# Side-chain swaps in a nanobody directed at the ribonuclease P protein

The target was the protein component of ribonuclease P from Actinomycetes.

Target sequence: MLDHGQRIHRSADFGAAIRRGRRVSRGGLVMHVQERIGRSEPTRCGFVVSKSVGGSVVRHRVTRQLRHLCHDHYASFAPGSIVVVRALPSAATHSFSQLSANFESILEKFRNGRPRGN

Starting nanobody, numbered sequentially along the chain: EVQLVESGGGLVQAGGSLRLSCAASGFTLEDWNDYWYRQAPGKEREWVAAILLLFGTKYADSVKGRFTISRDNSKNTVYLQMNSLKPEDTAVYYCNVIRSENIDKIYSYWGQGTQVTVSS

This is the structural model for those sequences.
């Protein structure tokens, strides 16, 4: 369990990922990813689901679904990455299948934007 | 049995080239993040290059434009092409591959290292 000071540090890490990470959006989702090379710790996922998405029940459902999706795609992220997924209001009316498809589309856009290797 | 075997190191004059290989057996590299690190005597290990599943190739500033990382999935091998070598590139080079299965399980394998010596 994290103590109060550790939660503040983790919140700052998510803020940095939002400001400095690569950003892609699709279908009511926005994903920020900040890679941290040389780390062997697990990738961490954070979620931003504001009151604009809906009431408490809706926000908890969307957060749970996005957490599940981040875990399902955990292997796509380099170890030590910070991933922040924001839900826009339209996500409230999406089925899990629609959220999943949009999540995967974001990942594919990240992959298609990769620098060419030589 | 899982193994990574580096090869291709050696002695070379400044300005020369070497190609390092890291051959994997016991698993397939296609869905793994691939890394090269190096460690000079008396110094900490430093990252050199990576192939990331999501973001593609990345390089440390000290090697950009001179080194190229690549993978041949048919040979299950990661390469590091090193051109315009400098004495500062002298180090033991290590291959590292990592797969994050879930938050509780990260697979990480290291090779034994291969020596690169660049004479002035």

Every structure and outcome described here came from computation, and none was measured.

## CDR3 and target Tyr74

The first step put glycine in place of Ser100 and proline in place of Ile103 in the binder's CDR3. Both old residues rested against target Tyr74, and Ser100 shared a backbone hydrogen bond with target Ala75. The pair was computed to be favorable and became the parent, the design on which further swaps were made. Gly100 kept the hydrogen bond and Pro103 the contact with target Tyr74. The loop may have adopted its bound shape more readily, though neither swap was tested alone.

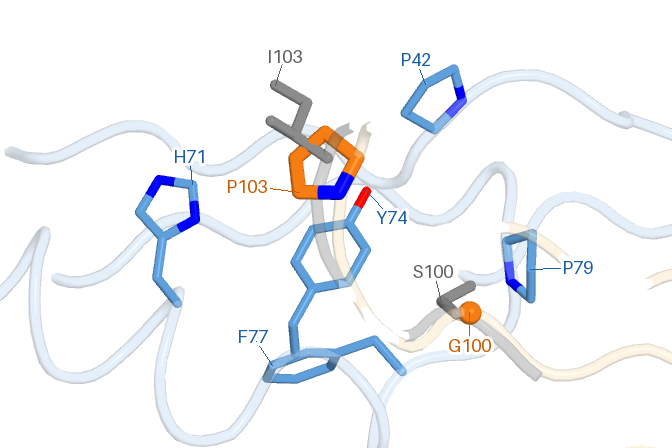
Proline for Ile103 and glycine for Ser100 near target Pro42, Tyr74 and Pro79, with old side chains gray, new ones orange and target residues blue. Dashes in these pictures mark polar contacts in a single prediction; the discussion ignores those that don't recur across predictions.

## The CDR loops along target Glu35 to Pro42 and Ala78 to Pro79

Next came tyrosine in place of both Phe55 and Thr57, with tryptophan in place of Gly100. Phe55 had lain against target Arg22, Val33, Glu35 and Phe110, Thr57 had grazed the target's C-terminus, and Gly100 had bonded to target Ala75. The step was expected to reduce affinity greatly. Tyr55 left target Arg22 and Phe110 and hydrogen-bonded to target Ser81, while Trp100 gained packing but lost the backbone bond. The new contacts apparently could not replace the old.

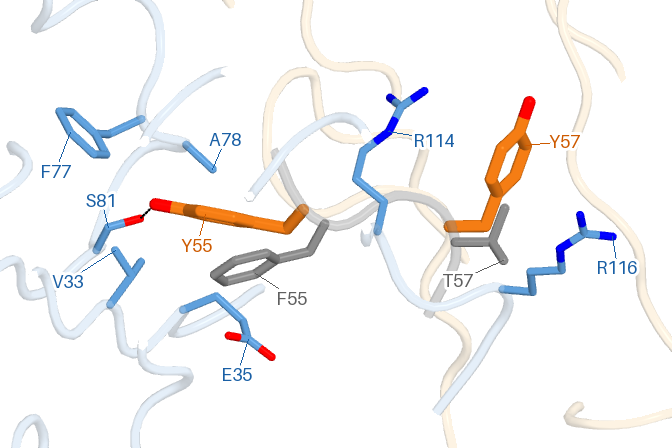
Tyrosines for Phe55 and Thr57, with target Val33, Glu35, Ser81 and Arg116.

Isoleucine in place of Asn33 was then combined with leucine in place of Tyr59 and Ile106. Asn33 had touched target Ala78, Tyr59 had brushed target Asn118, and Ile106 had met target Pro42 and Pro79. This combination was computed to be unfavorable. Ile33 retained its partner and Leu59 had no lasting one, while Leu106 exchanged target Pro42 for Ser40. Its different branching may have suited the prolines less well.

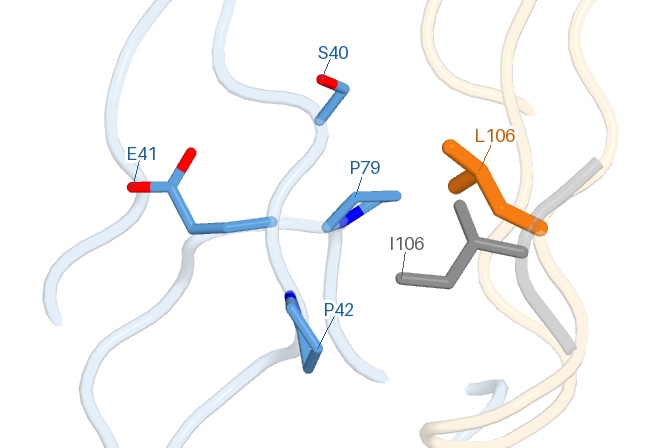
Leucine for Ile106, with target Ser40, Glu41, Pro42 and Pro79.

Another step placed serine at Asn33, beside target Ala78, and leucine at Pro103, beside target Tyr74. A large reduction in affinity was predicted. Ser33 hardly reached its partner, Leu103 still met the tyrosine, and binder Lys58 lost a salt bridge to target Glu35 that had appeared in the first step. Looser packing and a more flexible CDR3 were both plausible causes.

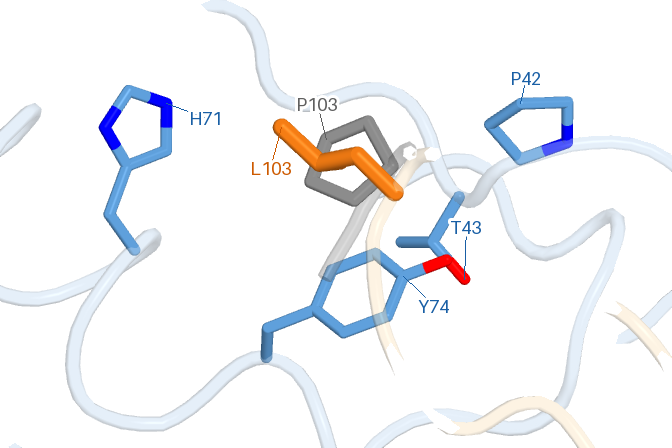
Leucine for Pro103, with target Pro42, His71 and Tyr74.

Tyrosine in place of Ala50, which had only skimmed target Ile37, accompanied phenylalanine in place of Ile98, which had leaned on target Pro79. The result was computed to be strongly unfavorable. No reliable model of the complex emerged, so crowding by the larger rings remained a conjecture.

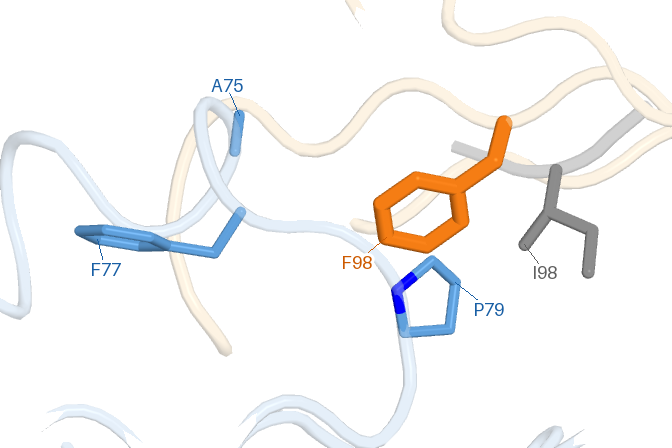
Phenylalanine for Ile98, with target Ala75, Phe77 and Pro79.

## The patch around target Phe110, and the CDR3 edge

Leucine was tried in place of both Phe55 and Pro103, the former set against target Arg22, Val33, Glu35 and Phe110, the latter against target Tyr74. Affinity was expected to fall. Leu55 kept the ring's partners, whereas Leu103 moved to the target's N-terminal segment and Pro42. Either that shift or the smaller surface at position 55 could have been responsible.

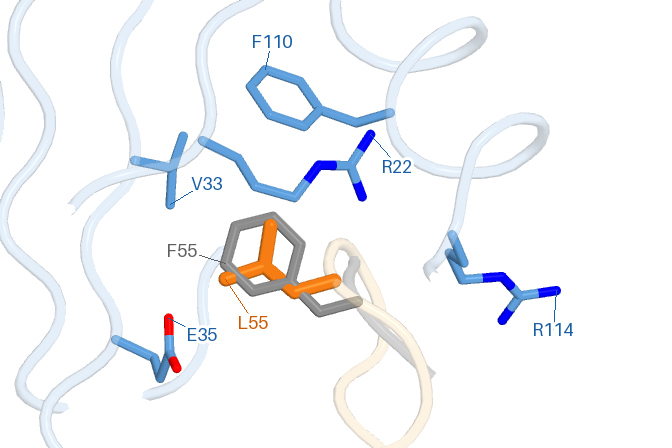
Leucine for Phe55, with target Arg22, Val33, Glu35 and Phe110.

At the same patch, arginine in place of Phe55 was paired with valine in place of Asn102, a marginal neighbor of target Tyr74. The swaps were computed to be unfavorable. Arg55 formed a salt bridge with target Glu35 but gave up target Val33 and Phe110, and binder Lys58 lost its own bridge. Hydrophobic contact seemed to have been spent merely to relocate an ion pair.

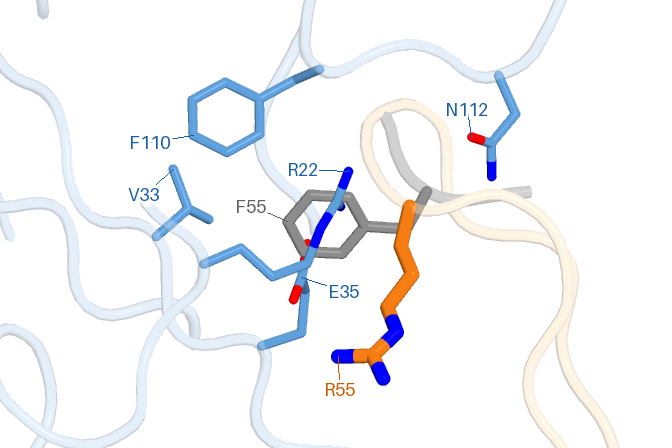
Arginine for Phe55, with target Arg22, Val33, Glu35 and Phe110.

The following step put methionine in place of Leu54, valine in place of Glu101 and phenylalanine in place of Ile106. Leu54 had nestled among target Val33, Phe77, Leu107 and Phe110; Glu101 had made little contact, and Ile106 had touched target Pro42 and Pro79. Predicted affinity dropped sharply. Met54 traded target Val33 for Ser76, and Phe106 added target Glu41. These modest changes did not explain so large an effect.

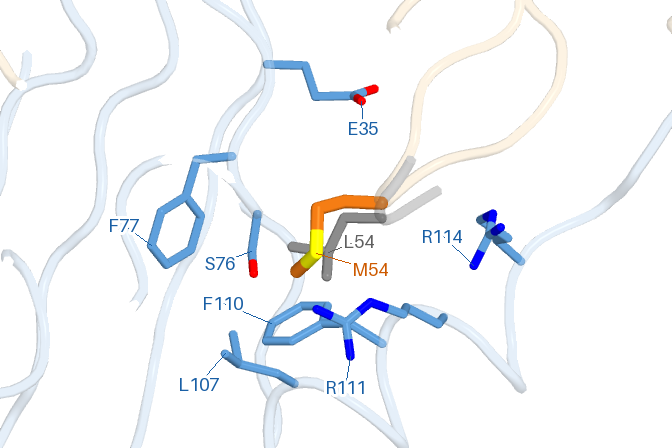
Methionine for Leu54, with target Ser76, Phe77, Leu107 and Phe110.

Phenylalanine replaced Tyr59, lysine replaced Arg99 and leucine replaced Pro103. Of the old residues, only the proline had made firm contact, with target Tyr74. The set was computed to be highly unfavorable. Leu103 turned toward target Gln6 and Pro42, and the salt bridge from binder Lys58 disappeared. Every design bearing Leu103 fell below its parent, which suggested a role for proline's rigidity, although other swaps always came along.

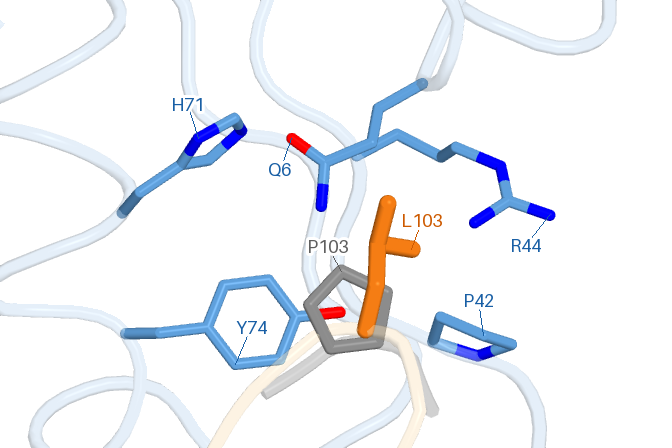
Leucine for Pro103, with target Gln6, Pro42 and Tyr74.

Tryptophan in place of Leu53, glutamate in place of Leu54 and methionine in place of Ile106 came together. Leu53 had been peripheral, Leu54 had occupied the patch by target Phe77 and Phe110, and Ile106 had lain on the target prolines. The step was expected to reduce affinity severely, and it gave no dependable bound structure. Placing a carboxylate among nonpolar side chains was a likely cost.

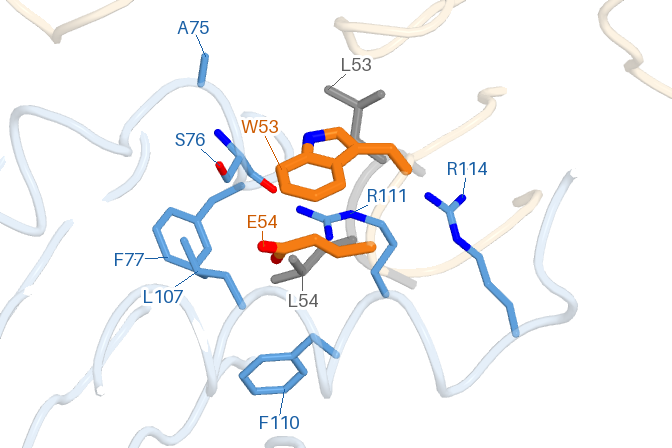
Glutamate for Leu54 and tryptophan for Leu53, with target Ser76, Phe77, Phe110 and Arg111.

## Target Glu35, Ile37 and the neighboring surface

Methionine then took the place of binder Tyr35, and asparagine that of both Leu52 and Arg99. The old residues had touched target Ile37, Glu35 and, faintly, Ala75, respectively. This was computed to be very unfavorable. The binder could not be placed with confidence, leaving no contacts from which to explain the loss.

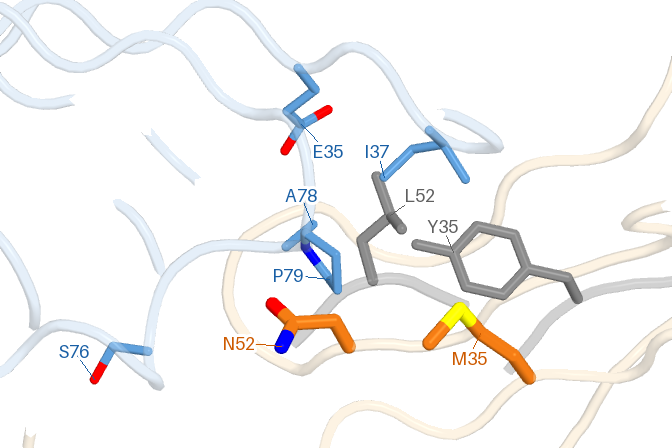
Asparagine for Leu52 and methionine for Tyr35, with target Glu35, Ile37 and Ala78.

Tyrosine in place of Lys58 came with leucine in place of Glu101 and serine in place of Asn102. Lys58 had formed the salt bridge to target Glu35, while the others had hovered near target Tyr74. The swaps were expected to enhance affinity, and this design became the parent. Tyr58 hydrogen-bonded to target Glu35 and lay against both it and target Ile37; positions 101 and 102 stayed marginal. A ring offering polar and nonpolar contact together was the likeliest explanation, though it was not isolated.

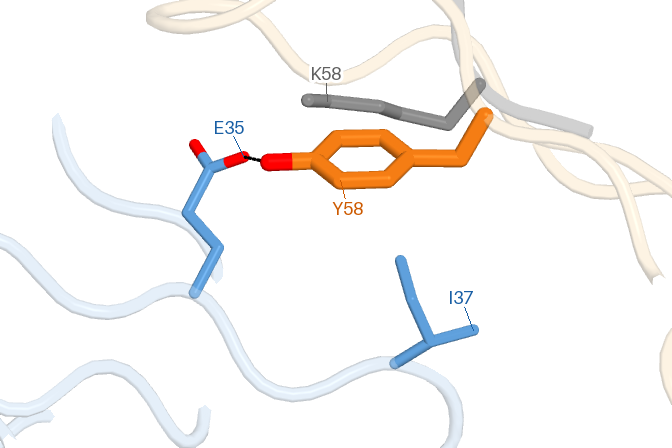
Tyrosine for Lys58, with target Glu35 and Ile37.

On this parent, proline went in place of Phe55 and Leu101, and glutamate in place of Ser102. Only Phe55 had been closely engaged, at the patch including target Val33 and Phe110. The computed effect was strongly unfavorable, with no trustworthy binding geometry. Removing the ring and constraining both loops may have disrupted the fit.

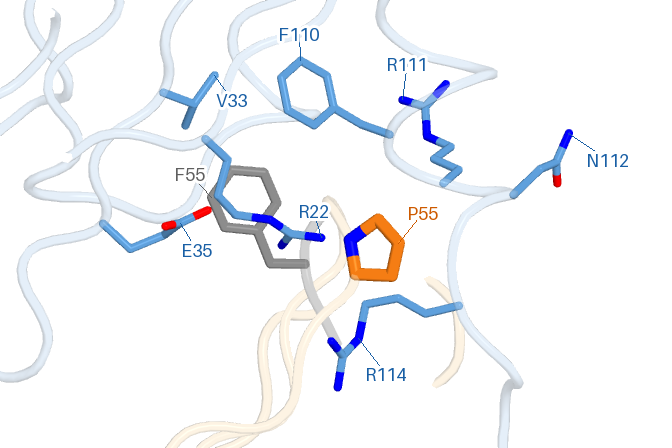
Proline for Phe55, with target Arg22, Val33, Glu35 and Phe110.

Glutamine in place of Leu54 was joined by alanine in place of Gly100. The leucine had filled the target's hydrophobic patch, and in this parent the glycine only brushed target Tyr74, Ala75 and Pro79. Affinity was expected to decline steeply. Ala100 met target Tyr74, but Gln54 moved to target Ser76 and Arg111, and binder Tyr58 lost hold of target Glu35. A polar amide probably suited the patch poorly and unsettled the rest of CDR2.

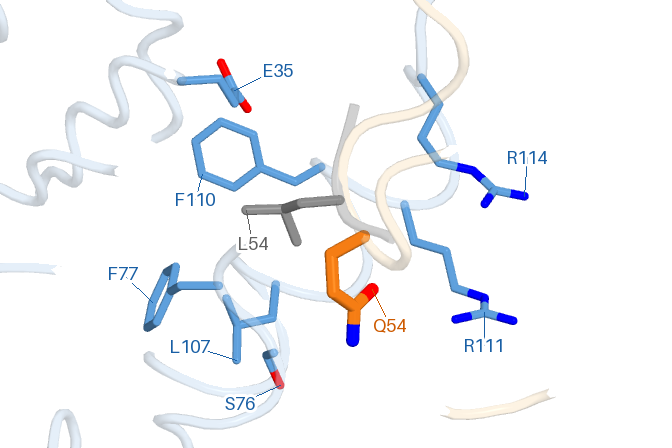
Glutamine for Leu54, with target Ser76, Phe77, Phe110 and Arg111.

Threonine in place of Leu52 was a lone swap, at a residue that had contacted target Glu35, Ile37 and Ala78. It was computed to be favorable and was carried forward in a new parent. Thr52 hydrogen-bonded to target Glu35 while still touching target Ala78, and binder Tyr35 and Ala50 closed on target Ile37. The smaller side chain seemed to supply a hydroxyl for the carboxylate while letting its neighbors approach.

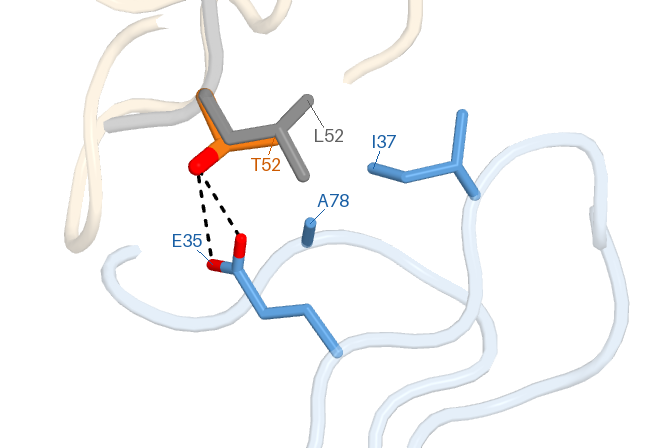
Threonine for Leu52, with target Glu35, Ile37 and Ala78.

## CDR2 and the backbone contact at target Ala75

Leucine in place of Ala50, now resting on target Ile37, was tested with serine in place of Leu53, which had skirted target Ala75, Ser76 and Arg111. The pair was expected to reduce affinity. Ser53 gained a backbone hydrogen bond to target Arg114, but binder Leu50 and Tyr35 did not hold target Ile37, and Gly100 lost its bond to target Ala75. Position 50 may have had little room for bulk.

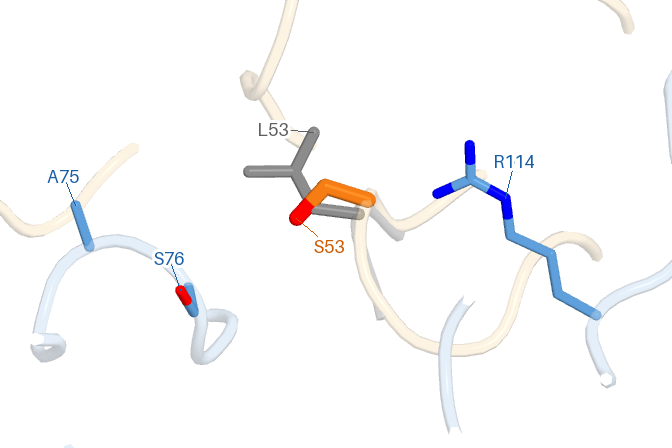
Serine for Leu53, with target Ala75, Ser76 and Arg114.

Leucine again replaced Ala50, this time with serine in place of both Thr52 and Gly100. Ala50 had touched target Ile37, and the others had hydrogen-bonded to target Glu35 and Ala75. The step was computed to be unfavorable. Those bonds survived and Ser100 reached target Tyr74, but Ser52 lacked threonine's packing and Leu50 scarcely met target Ile37. Hydrogen bonds alone were apparently insufficient.

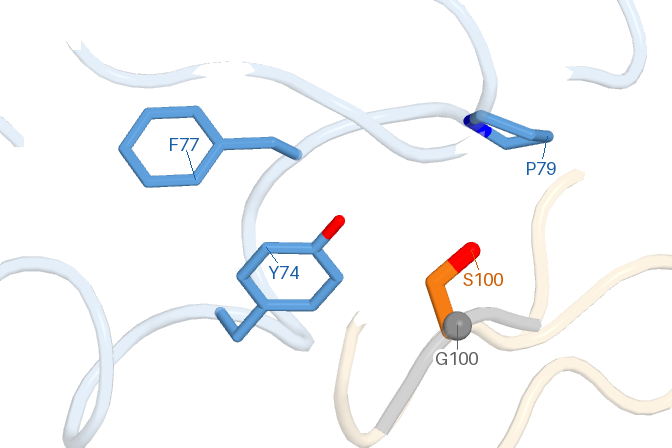
Serine for Gly100, with target Tyr74, Phe77 and Pro79.

Asparagine in place of Thr52 and proline in place of Tyr58 altered the residues hydrogen-bonded to target Glu35. A large loss of affinity was predicted. Asn52 kept its bond but left target Ala78, Pro58 made no stable contact, and binder Ala50, Leu54 and Gly100 each lost interactions. Proline may have distorted the strand as well as removing the ring.

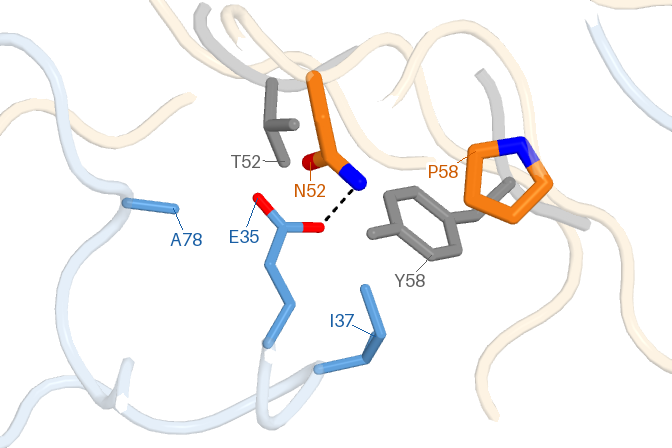
Asparagine for Thr52 and proline for Tyr58, with target Glu35, Ile37 and Ala78.

Alanine in place of Gly100, the backbone partner of target Ala75, was combined with glutamate in place of Ile106, which had covered target Pro42 and Pro79. The step was computed to be roughly neutral, and the parent was retained. Ala100 kept the bond and added contact with target Tyr74, whereas Glu106 largely withdrew. Either gain and loss offset each other, or both swaps were tolerated.

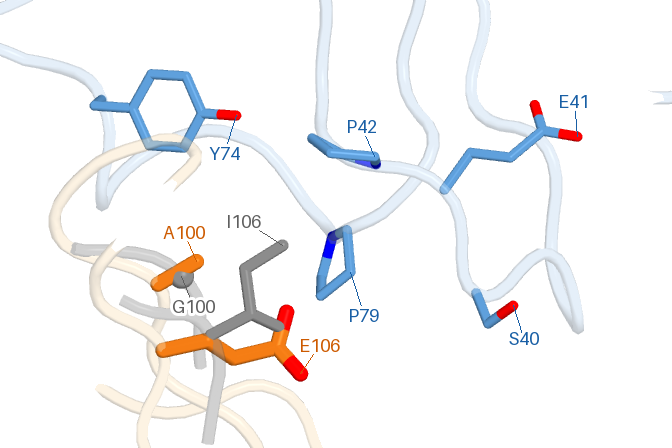
Alanine for Gly100 and glutamate for Ile106, with target Pro42, Tyr74 and Pro79.

## The whole interface

The best design was the parent established by threonine in place of Leu52. It carried Thr52, Tyr58, Gly100, Leu101, Ser102 and Pro103, was computed to be far more favorable than the start, and had a confidently modelled interface.

Final sequence: EVQLVESGGGLVQAGGSLRLSCAASGFTLEDWNDYWYRQAPGKEREWVAAITLLFGTYYADSVKGRFTISRDNSKNTVYLQMNSLKPEDTAVYYCNVIRGLSPDKIYSYWGQGTQVTVSS

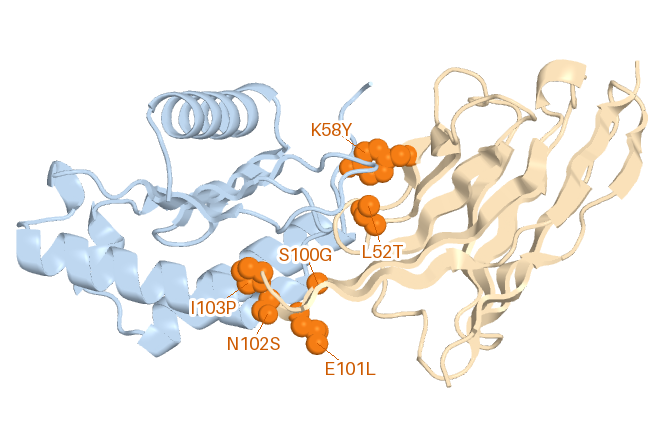
The final complex, with the target pale blue, the binder pale orange and side chains that differ from the start as orange spheres.

The predictions favored a hydrophobic CDR2 tip, with binder Leu54 and Phe55 covering target Val33, Phe77 and Phe110. Beside it, they favored Thr52 and Tyr58, neutral side chains that both hydrogen-bonded to target Glu35 and packed against it. Binder Tyr35, Trp47 and a small Ala50 joined Tyr58 around target Ile37, while Asn33 met target Ala78. In CDR3, the preferred arrangement had Ile98 on target Pro79, a small residue at 100 bonded through its backbone to target Ala75, and Pro103 against target Pro42 and Tyr74. The need for isoleucine at 106 was less clear.

Although nearly all swaps were judged in combination, the predictions argued against polar or charged residues at binder position 54, any of the tested replacements for Phe55, bulky side chains at 50 or 100, an aromatic ring at 98, proline at 55 or 58, and leucine at 103.